Fitting a nanobody to a PsbP C-terminal domain-containing protein

A surface that mixes greasy and polar side chains poses a chemical problem. Covering hydrocarbon is generally favorable, but covering a nearby amide or hydroxyl strips away water that the binder should replace with hydrogen bonds. The target here, a PsbP C-terminal domain-containing protein from Flavobacteriaceae, presented such a mixture across helices, strands and loops. All structures and outcomes below were computed predictions, and none was confirmed by experiment.

Target sequence: MKIKLLLISLIIFQFASCQSNKKSNIKEINKNGYIISYPSNLKSDESGKHGSEFLLFTEKTDSTDNFSENINLIIQNLETLNLDLNKFVEITENQIKANGNLISSERIKNNTSEFQKIIYSVPLNNFDLKFIQYDFVVNNKAYILTFTAKENEFDTYSFEMEKIMKTFKIE

Starting nanobody: QVQLVESGGGLVQAEGSLRLSCLVSGDTVLVFSIGWYRQAPGKQREFVARIILGRYIDYADSVRGRFTISKDNSKKTLYLQMGSLQPEDTAVYYCRLVAADDYWGQGTQVTVSS

Co-folded model of the target and the binder:
């Protein structure tokens, strides 16, 4: 009776705790009554030439990548319309439902801010865009903070980009 | 009230160029998109090009690479630069603003002769 000893090679997964402290230096935009913090590995454009207060974006990875995932801020003056956050959100959600796909909408209120978090997609002719949007209405202004990605890249970036969005404050 | 006024249509030879303009007047808040649509004789109105959320440009496949949409905010004007025009581009071209409400212009005729 030959007993074949199965050598179970114990692959010792050494949990080499690669605790790489690779956190980039933190940069800050602090102007016009708002503040946001972001890691220095993101590029920034504060020129306003795109109609945004700022654009925070990733580098392209190669010459075939013609879209940069980004966070941008748009401020709209509401003085002629007297919109509060509820009415602003109602209009925004109706536009999304008519022209895209509303995925979720949630009111977030804490000690220092109240805003609507909206996740939605918009079909373009050759690919879809997906968004995380924070809407604030303060002092007759809408602050519209938006992360945008191609839908197939959204999950790759959304967690880290939303951490940046959560640092946004209106003073 | 928001109003949209198109101009720049006309008769052009095949392979020619035109630039359409759309003047936007009134208060525009919550702009989702601004763009161009067209309607050829006997056809339904179709999408041509749009700017979504002030920055994301979208083209119909039939015009991609031949037409360029742009906007001049200081002049409150939307443009459509049309190049390499073909008889199939013959249509009435409409400006559309999707904002708090949905607005259309009256249209401008583009006719491309062979």
């Amino acid at each position: 009776m030959k007993i074949k000893l199965l050598l179970i090679s114990l692959i010792i997964f050494q949990f080499a705790s690669c605790q790489s402290n690779k956190k980039s230096n933190i940069k800050e935009i602090n102007k016009n009554g708002y503040i946001i913090s972001y890691p220095s590995n993101l590029k920034s454009d504060e020129s306003g030439k795109h109609g945004s207060e700022f654009l925070l974006f990733t580098e392209k990875t190669d010459s075939t990548d013609n879209f940069s995932e980004n966070i941008n801020l748009i401020i709209q003056n509401l003085e002629t319309l007297n919109l509060d956050l509820n009415k602003f959100v109602e209009i925004t959600e109706n536009q999304i439902k008519a022209n895209g796909n509303l995925i979720s909408s949630e009111r977030i209120k804490n000690n220092t801010s109240e805003f609507q978090k909206i996740i939605y997609s918009v079909p373009l002719n050759n690919f879809d865009l997906k968004f995380i949007q924070y809407d604030f209405v303060v002092n007759n202004k809408a602050y519209i903070l938006t992360f945008t990605a191609k839908e197939n890249e959204f999950d790759t970036y959304s967690f880290e980009m939303e951490k940046i969005m959560k640092t946004f404050k209106i003073e | 009230q928001v109003q949209l006024v198109e101009s720049g249509g006309g008769l052009v030879q095949a392979e020619g160029s035109l630039r359409l303009s759309c003047l936007v007047s009134g208060d525009t808040v919550l702009v989702f998109s601004i763009g161009w649509y067209r309607q050829a004789p006997g056809k339904q109105r179709e999408f041509v090009a749009r700017i979504i959320l002030g920055r994301y440009i979208d083209y119909a496949d039939s015009v991609r690479g031949r037409f360029t949409i742009s906007k001049d905010n200081s002049k409150k004007t939307l443009y459509l630069q049309m190049g390499s025009l073909q008889p199939e581009d013959t249509a009435v071209y409409y400006c559309r603003l999707v904002a708090a409400d949905d607005y259309w212009g009256q249209g401008t005729q583009v006719t491309v002769s062979s």

Residues are numbered sequentially along each chain, without an antibody numbering scheme. At the start, Leu30 and Phe32 in the binder's first binding loop, CDR1, met the target's helical region, where Ala99 of CDR3 also made a backbone hydrogen bond. CDR2 lay across the target's strands and loops. Each variant was built on the best design so far and compared with it.

Tyr59Phe, in CDR2, left predicted binding essentially unchanged. Either ring only grazed target Asn125, suggesting that the tyrosine hydroxyl contributed little. The starting design was kept.

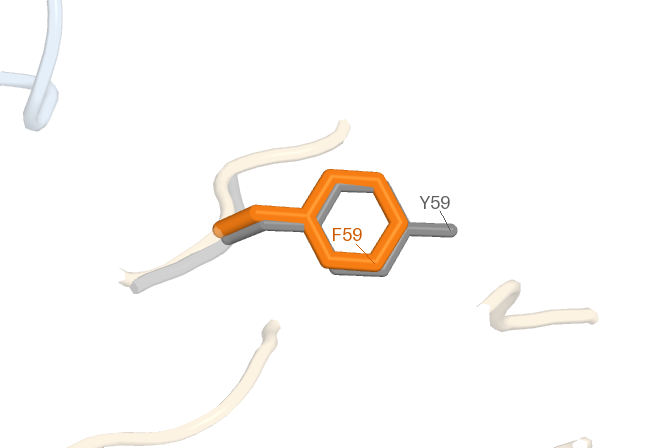
Tyr59Phe, with the old side chain gray and the new one orange; target residues, blue in close-ups, are too distant to appear here. The close-ups each come from a single predicted structure, whose polar contacts are dashed; the description keeps to bonds found in a majority of the models.

Asp27Thr/Ile52Pro/Tyr56Glu brought a large predicted loss. Binder Asp27 and Ile52 had made only glancing contact, whereas Tyr56 had rested against target Phe67, Leu129 and Thr148 and hydrogen-bonded to that threonine. The variant could not be placed reliably. A carboxylate would plausibly suit this oily patch poorly, though the proline could also have distorted CDR2.

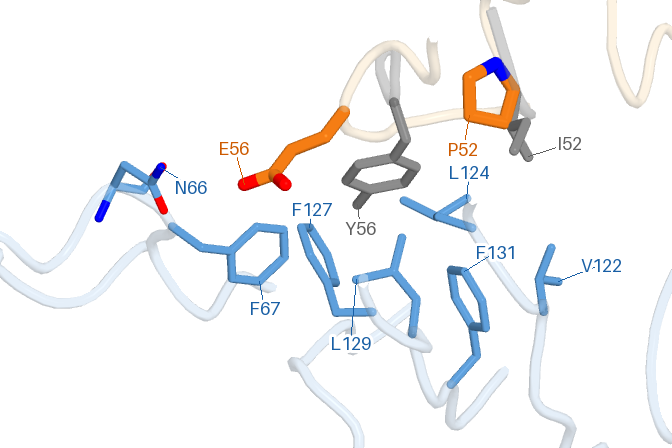
Tyr56Glu and Ile52Pro laid onto the earlier pose, near target Phe67, Val122, Leu124 and Leu129.

Asp27Phe/Leu30Asp/Asp58Pro was expected to be a much weaker binder. Binder Leu30 had nestled against target Phe88 and Ile91, while binder Asp58 had touched target Leu124 and hydrogen-bonded to the backbone of Asn125. No dependable pose emerged. Charge at a hydrophobic contact and removal of a hydrogen-bonding side chain were both possible causes.

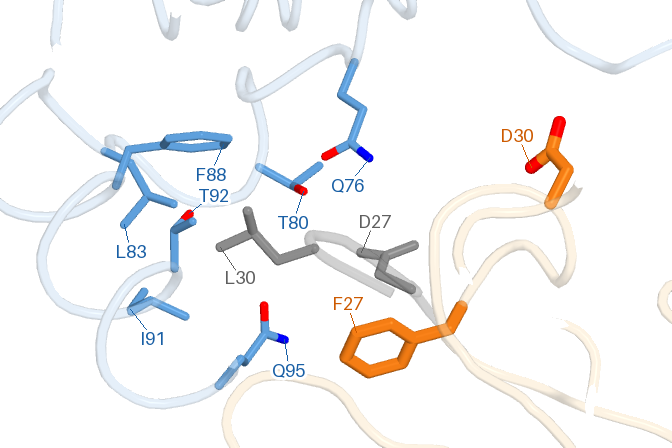
Leu30Asp and Asp27Phe laid onto the earlier pose, near target Thr80, Phe88, Ile91 and Gln95.

Tyr56Trp produced a large predicted loss on its own. The indole kept target Phe67 and the hydrogen bond to Thr148, but exchanged Leu129 for Asn70 and Phe131. Farther away, binder Leu30 lost its backbone bond to target Gln76, and binder Phe32 left target Val122. The bigger ring may have fitted only at the expense of CDR1.

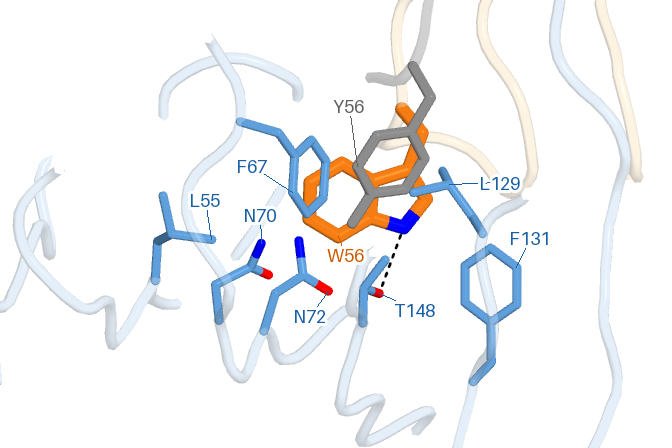
Tyr56Trp among target Phe67, Asn70, Leu129, Phe131 and Thr148.

With Val98Ile, in CDR3, predicted binding stayed about level. Valine had brushed target Gln95 and Asn99, and isoleucine brushed only Asn99, so the added carbon apparently found nothing useful to cover. The mutation was not kept.

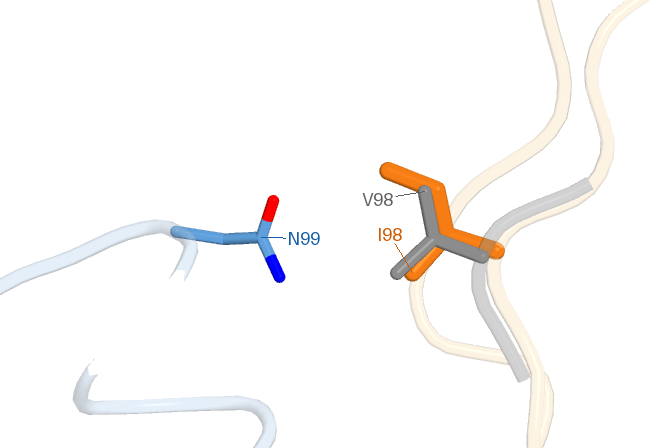
Val98Ile beside target Asn99.

Phe32Tyr was expected to be a weaker binder. Phenylalanine had lain against target Gln95, Asn99 and Val122, while tyrosine made just a backbone hydrogen bond to Gln95. The binder shifted, and although its Val29 and Val31 found new contacts, its Leu30 came away from target Phe88 and Ile91. There may have been no comfortable place for the extra hydroxyl.

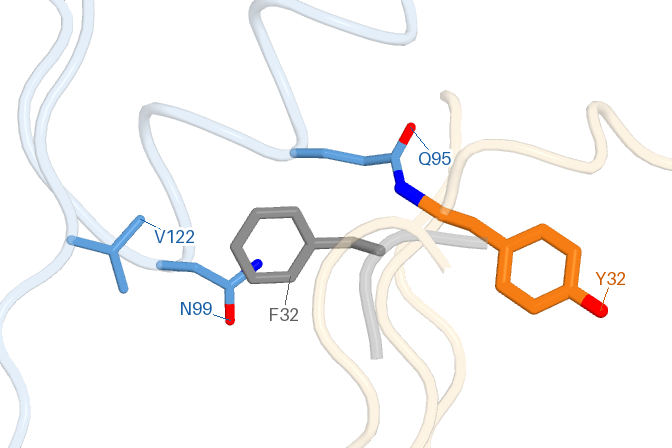
Phe32Tyr with target Gln95, Asn99 and Val122.

For Arg50Met/Leu53Trp/Gly54Met, the predicted loss was large. Methionine gave up the hydrogen bond from binder Arg50 to the target Pro123 backbone, and position 53 moved from target Phe131 to Gln95 and Ile96. Position 54 remained peripheral. In the altered pose, binder Leu30 also lost its backbone hydrogen bonds, but the disruption could not be assigned to any one mutation.

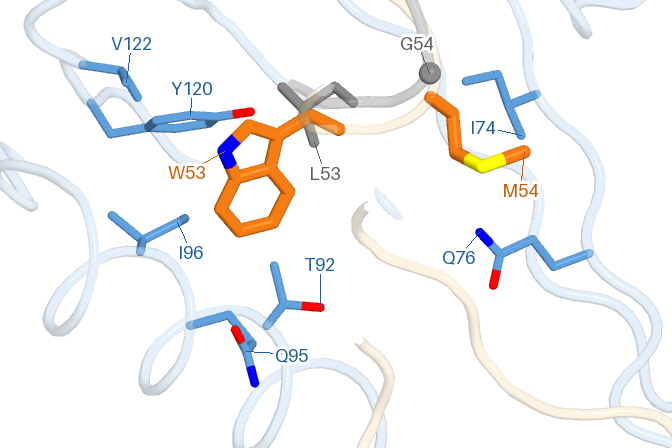
Leu53Trp and Gly54Met with target Gln95, Ile96, Tyr120 and Val122.

Leu30Thr/Arg55Pro/Ala100Leu led to a predicted loss. Threonine still met target Phe88 and Ile91, but the backbone bonds to Gln76 and Gln95 disappeared. Proline touched target His50 in place of arginine's contacts with target Ser52 and Asn72. Binder Leu100 reached target Leu81 and Ile91, yet the added packing evidently did not cover the costs.

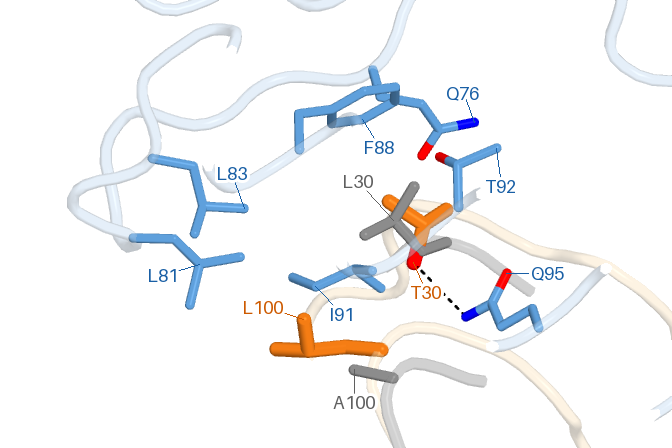
Leu30Thr and Ala100Leu near target Leu81, Phe88, Ile91 and Gln95.

Leu53Lys gave a predicted gain and became the best design so far. Leucine had simply leaned on target Phe131. Lysine preserved that contact and added hydrogen bonds to target Tyr120 and Gln133, while binder Arg55 traded its bond to target Ser52 for contact with target Leu55. Lysine probably suited these strands because its hydrocarbon stem could cover a ring while its amino group reached polar partners. Lys53 was carried forward.

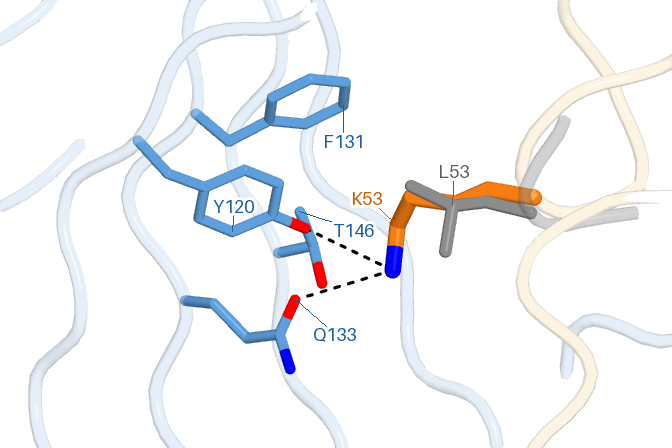
Leu53Lys with target Tyr120, Phe131, Gln133 and Thr146.

Arg50Tyr/Tyr56Met/Asp58Thr was expected to bind much more weakly than the Lys53 design. Binder Tyr50 found no stable contact, while Met56 and Thr58 retained much of the earlier packing. The pose moved, and the old residues' hydrogen bonds to target Pro123, Asn70, Thr148 and Asn125 were all gone. Hydrophobic contact alone seemed insufficient for this part of CDR2.

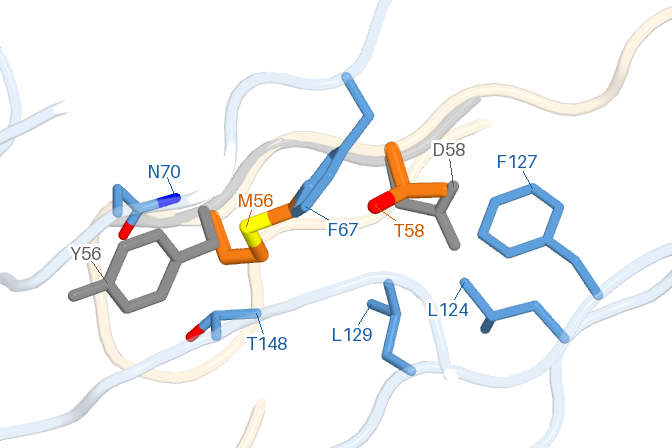
Tyr56Met and Asp58Thr, with the old binder laid onto the new pose, near target Phe67, Asn70, Leu124 and Thr148.

Val29Phe, in CDR1, made no appreciable difference to predicted binding. Valine had touched target Gln76 and Leu81, and the ring spread over Leu78, Leu81, Leu83 and Phe88. Elsewhere, binder Arg64 left target Asn126. The contacts did not clearly explain why the broader packing brought no benefit, and Val29 stayed.

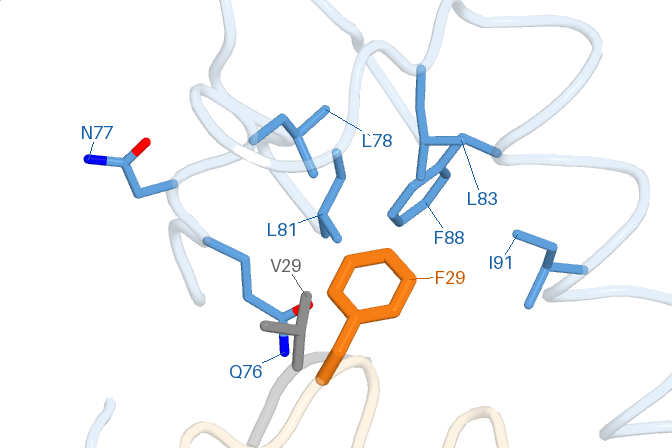
Val29Phe among target Leu78, Leu81, Leu83 and Phe88.

Phe32Leu/Arg55Pro/Asp58Phe resulted in a large predicted loss. The leucine and proline kept their predecessors' partners, but phenylalanine exchanged the hydrogen bond to target Asn125 for contact with Phe127. As the binder repositioned, its Arg50 lost target Pro123 and its Tyr56 lost target Leu129. The cost may therefore have fallen partly on residues that had not been mutated.

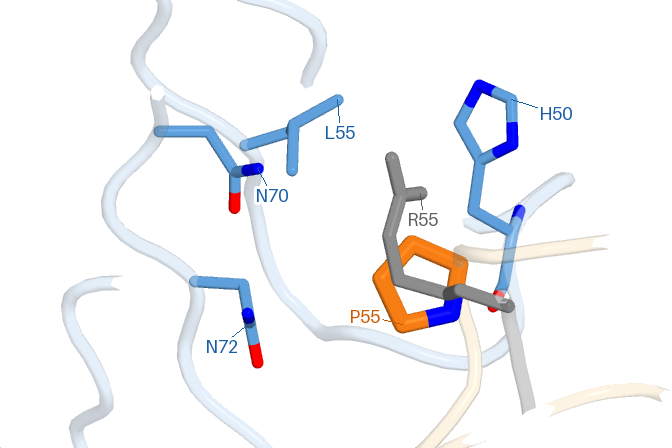
Arg55Pro with target His50, Leu55, Asn70 and Asn72.

Ile52Val/Arg55Gln/Asp58Leu was predicted to be a weaker binder. Position 52 moved from target Leu124 to Val122, and glutamine held target His50 but not Leu55. The new leucine lay along target Pro123, Leu124 and Asn125 without aspartate's hydrogen bond, and binder Arg50 again lost its bond to that loop. Any of these changes could have contributed.

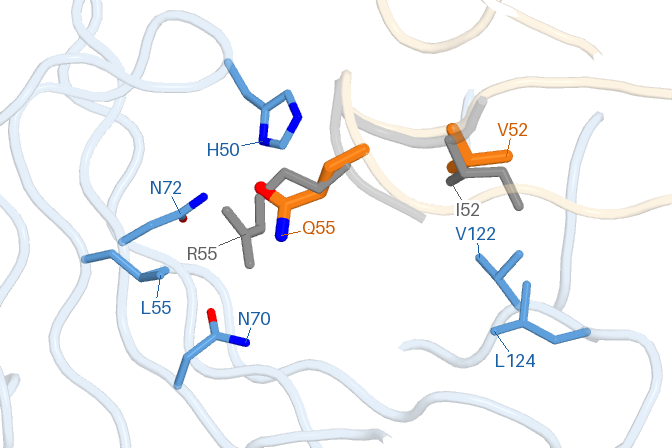
Arg55Gln and Ile52Val with target His50, Leu55, Val122 and Leu124.

Arg55Asn came out as a predicted loss. Asparagine formed a hydrogen bond to target Asn70 but gave up arginine's packing against target His50 and Leu55. This suggested that the long stem of arginine was worth more here than a new bond from a short polar side chain.

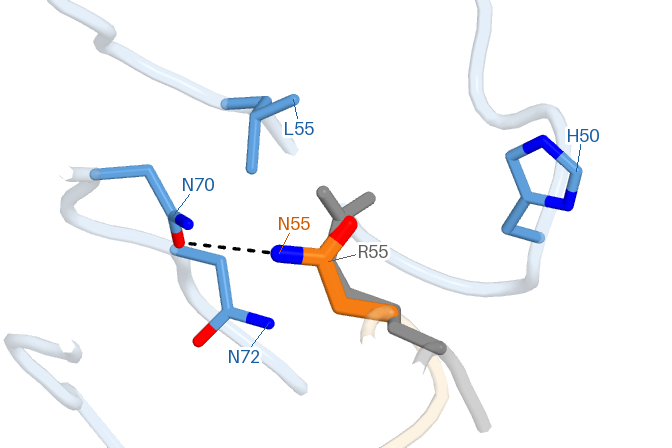
Arg55Asn near target His50, Leu55, Asn70 and Asn72.

Asp58Tyr weakened predicted binding. The ring rested on target Leu124 and Asn125, but aspartate's hydrogen bond to the Asn125 backbone vanished, as did the bond from binder Arg50 to target Pro123. A new backbone bond from binder Tyr59 to target Asn125 did not rescue the variant. Small, polar aspartate probably helped seat this target loop against its other partners.

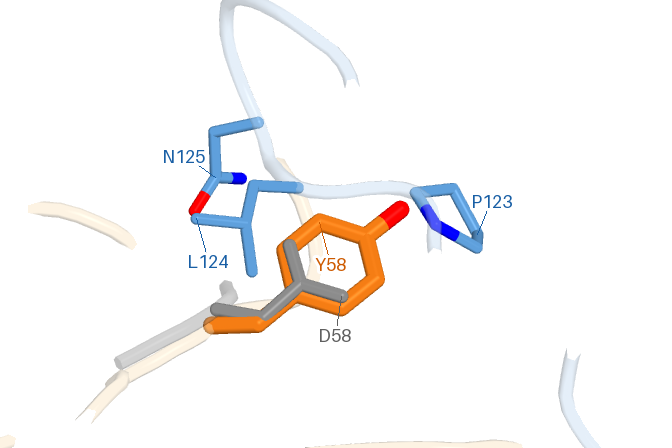
Asp58Tyr against target Pro123, Leu124 and Asn125.

Leu30Phe/Ile52Leu/Arg55Met was expected to be a stronger binder and became the best design so far. Binder Phe30 contacted target Leu83 and Ile91 as well as Phe88, keeping the backbone bond to Gln95 but not the one to Gln76. Position 52 moved from target Leu124 to Val122, and methionine preserved the packing against target His50 and Leu55 without a charge. Binder framework residue Asp61 also gained a hydrogen bond to target Asn125. Fuller coverage of the hydrophobic patch was a plausible reason, but no mutation was tested alone, and all three were carried forward.

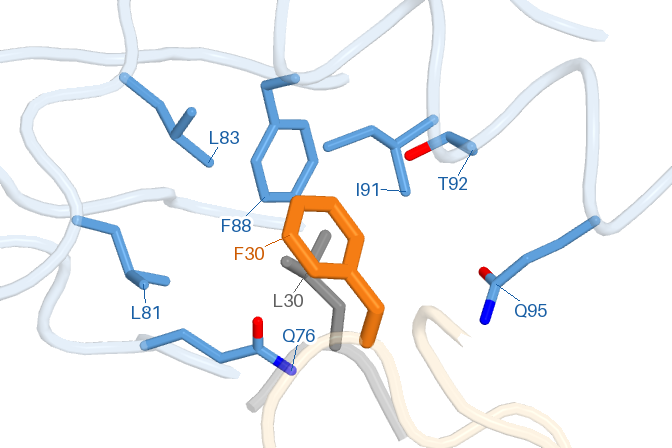
Leu30Phe among target Leu83, Phe88, Ile91 and Gln95.

Tyr59Val had little effect on predicted binding and was not adopted. Like tyrosine, valine only skimmed target Asn125, consistent with a side chain at the fringe of the interface.

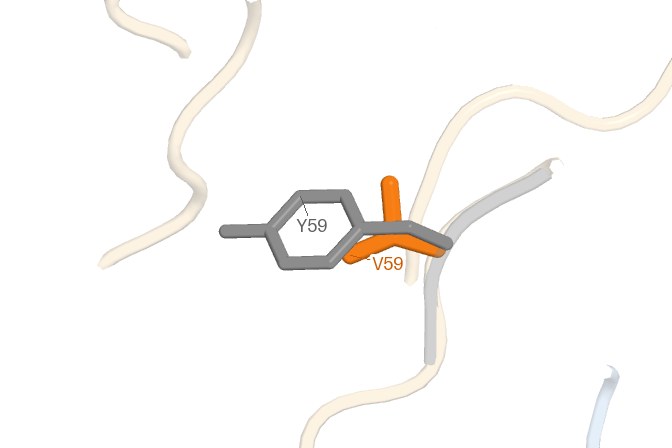
Tyr59Val, with no target residue near enough to be drawn.

The best design overall was Leu30Phe/Ile52Leu/Leu53Lys/Arg55Met. It had a confidently modelled interface and was expected to be a much stronger binder than the starting nanobody.

Final sequence: QVQLVESGGGLVQAEGSLRLSCLVSGDTVFVFSIGWYRQAPGKQREFVARILKGMYIDYADSVRGRFTISKDNSKKTLYLQMGSLQPEDTAVYYCRLVAADDYWGQGTQVTVSS

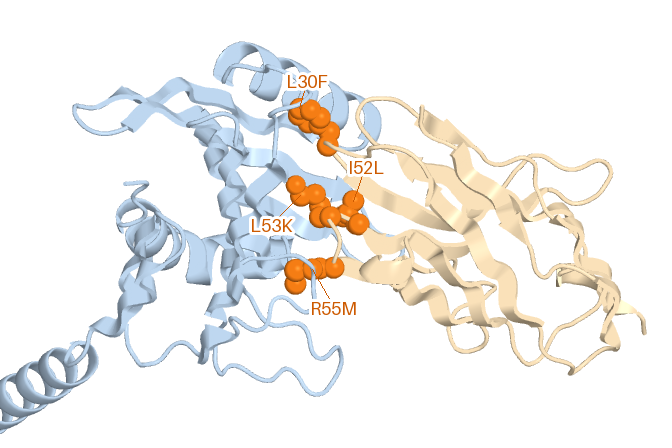
The whole final complex, with the target pale blue, the binder pale orange and the side chains that differ from the start as orange spheres.

Against this target, the predictions favored an interface carried by CDR1 and CDR2. In CDR1, that meant a sizeable hydrophobic residue at position 30, facing target Phe88 and Ile91, and phenylalanine rather than tyrosine at 32. In CDR2, they favored lysine at 53, joining packing against target Phe131 with hydrogen bonds to Tyr120 and Gln133, and tyrosine at 56, playing a similar double role around target Phe67 and Thr148. Position 55 did best with a long, flexible side chain, arginine or methionine, against target His50 and Leu55, and the best designs kept an aliphatic residue at 52. Binder Arg50 and Asp58 were worth preserving as partners for the target's loop backbone, although Arg50 was never changed alone.

The predictions disfavored tryptophan at binder position 56, asparagine at 55 and tyrosine at 58. Prolines in CDR2 and acidic residues at 30 or 56 appeared only in combinations, but always in losing ones. The changes tried at 29, 59 and 98 offered little. Overall, the favored designs covered the target's hydrophobic patches while keeping the CDR2 hydrogen bonds beside them intact.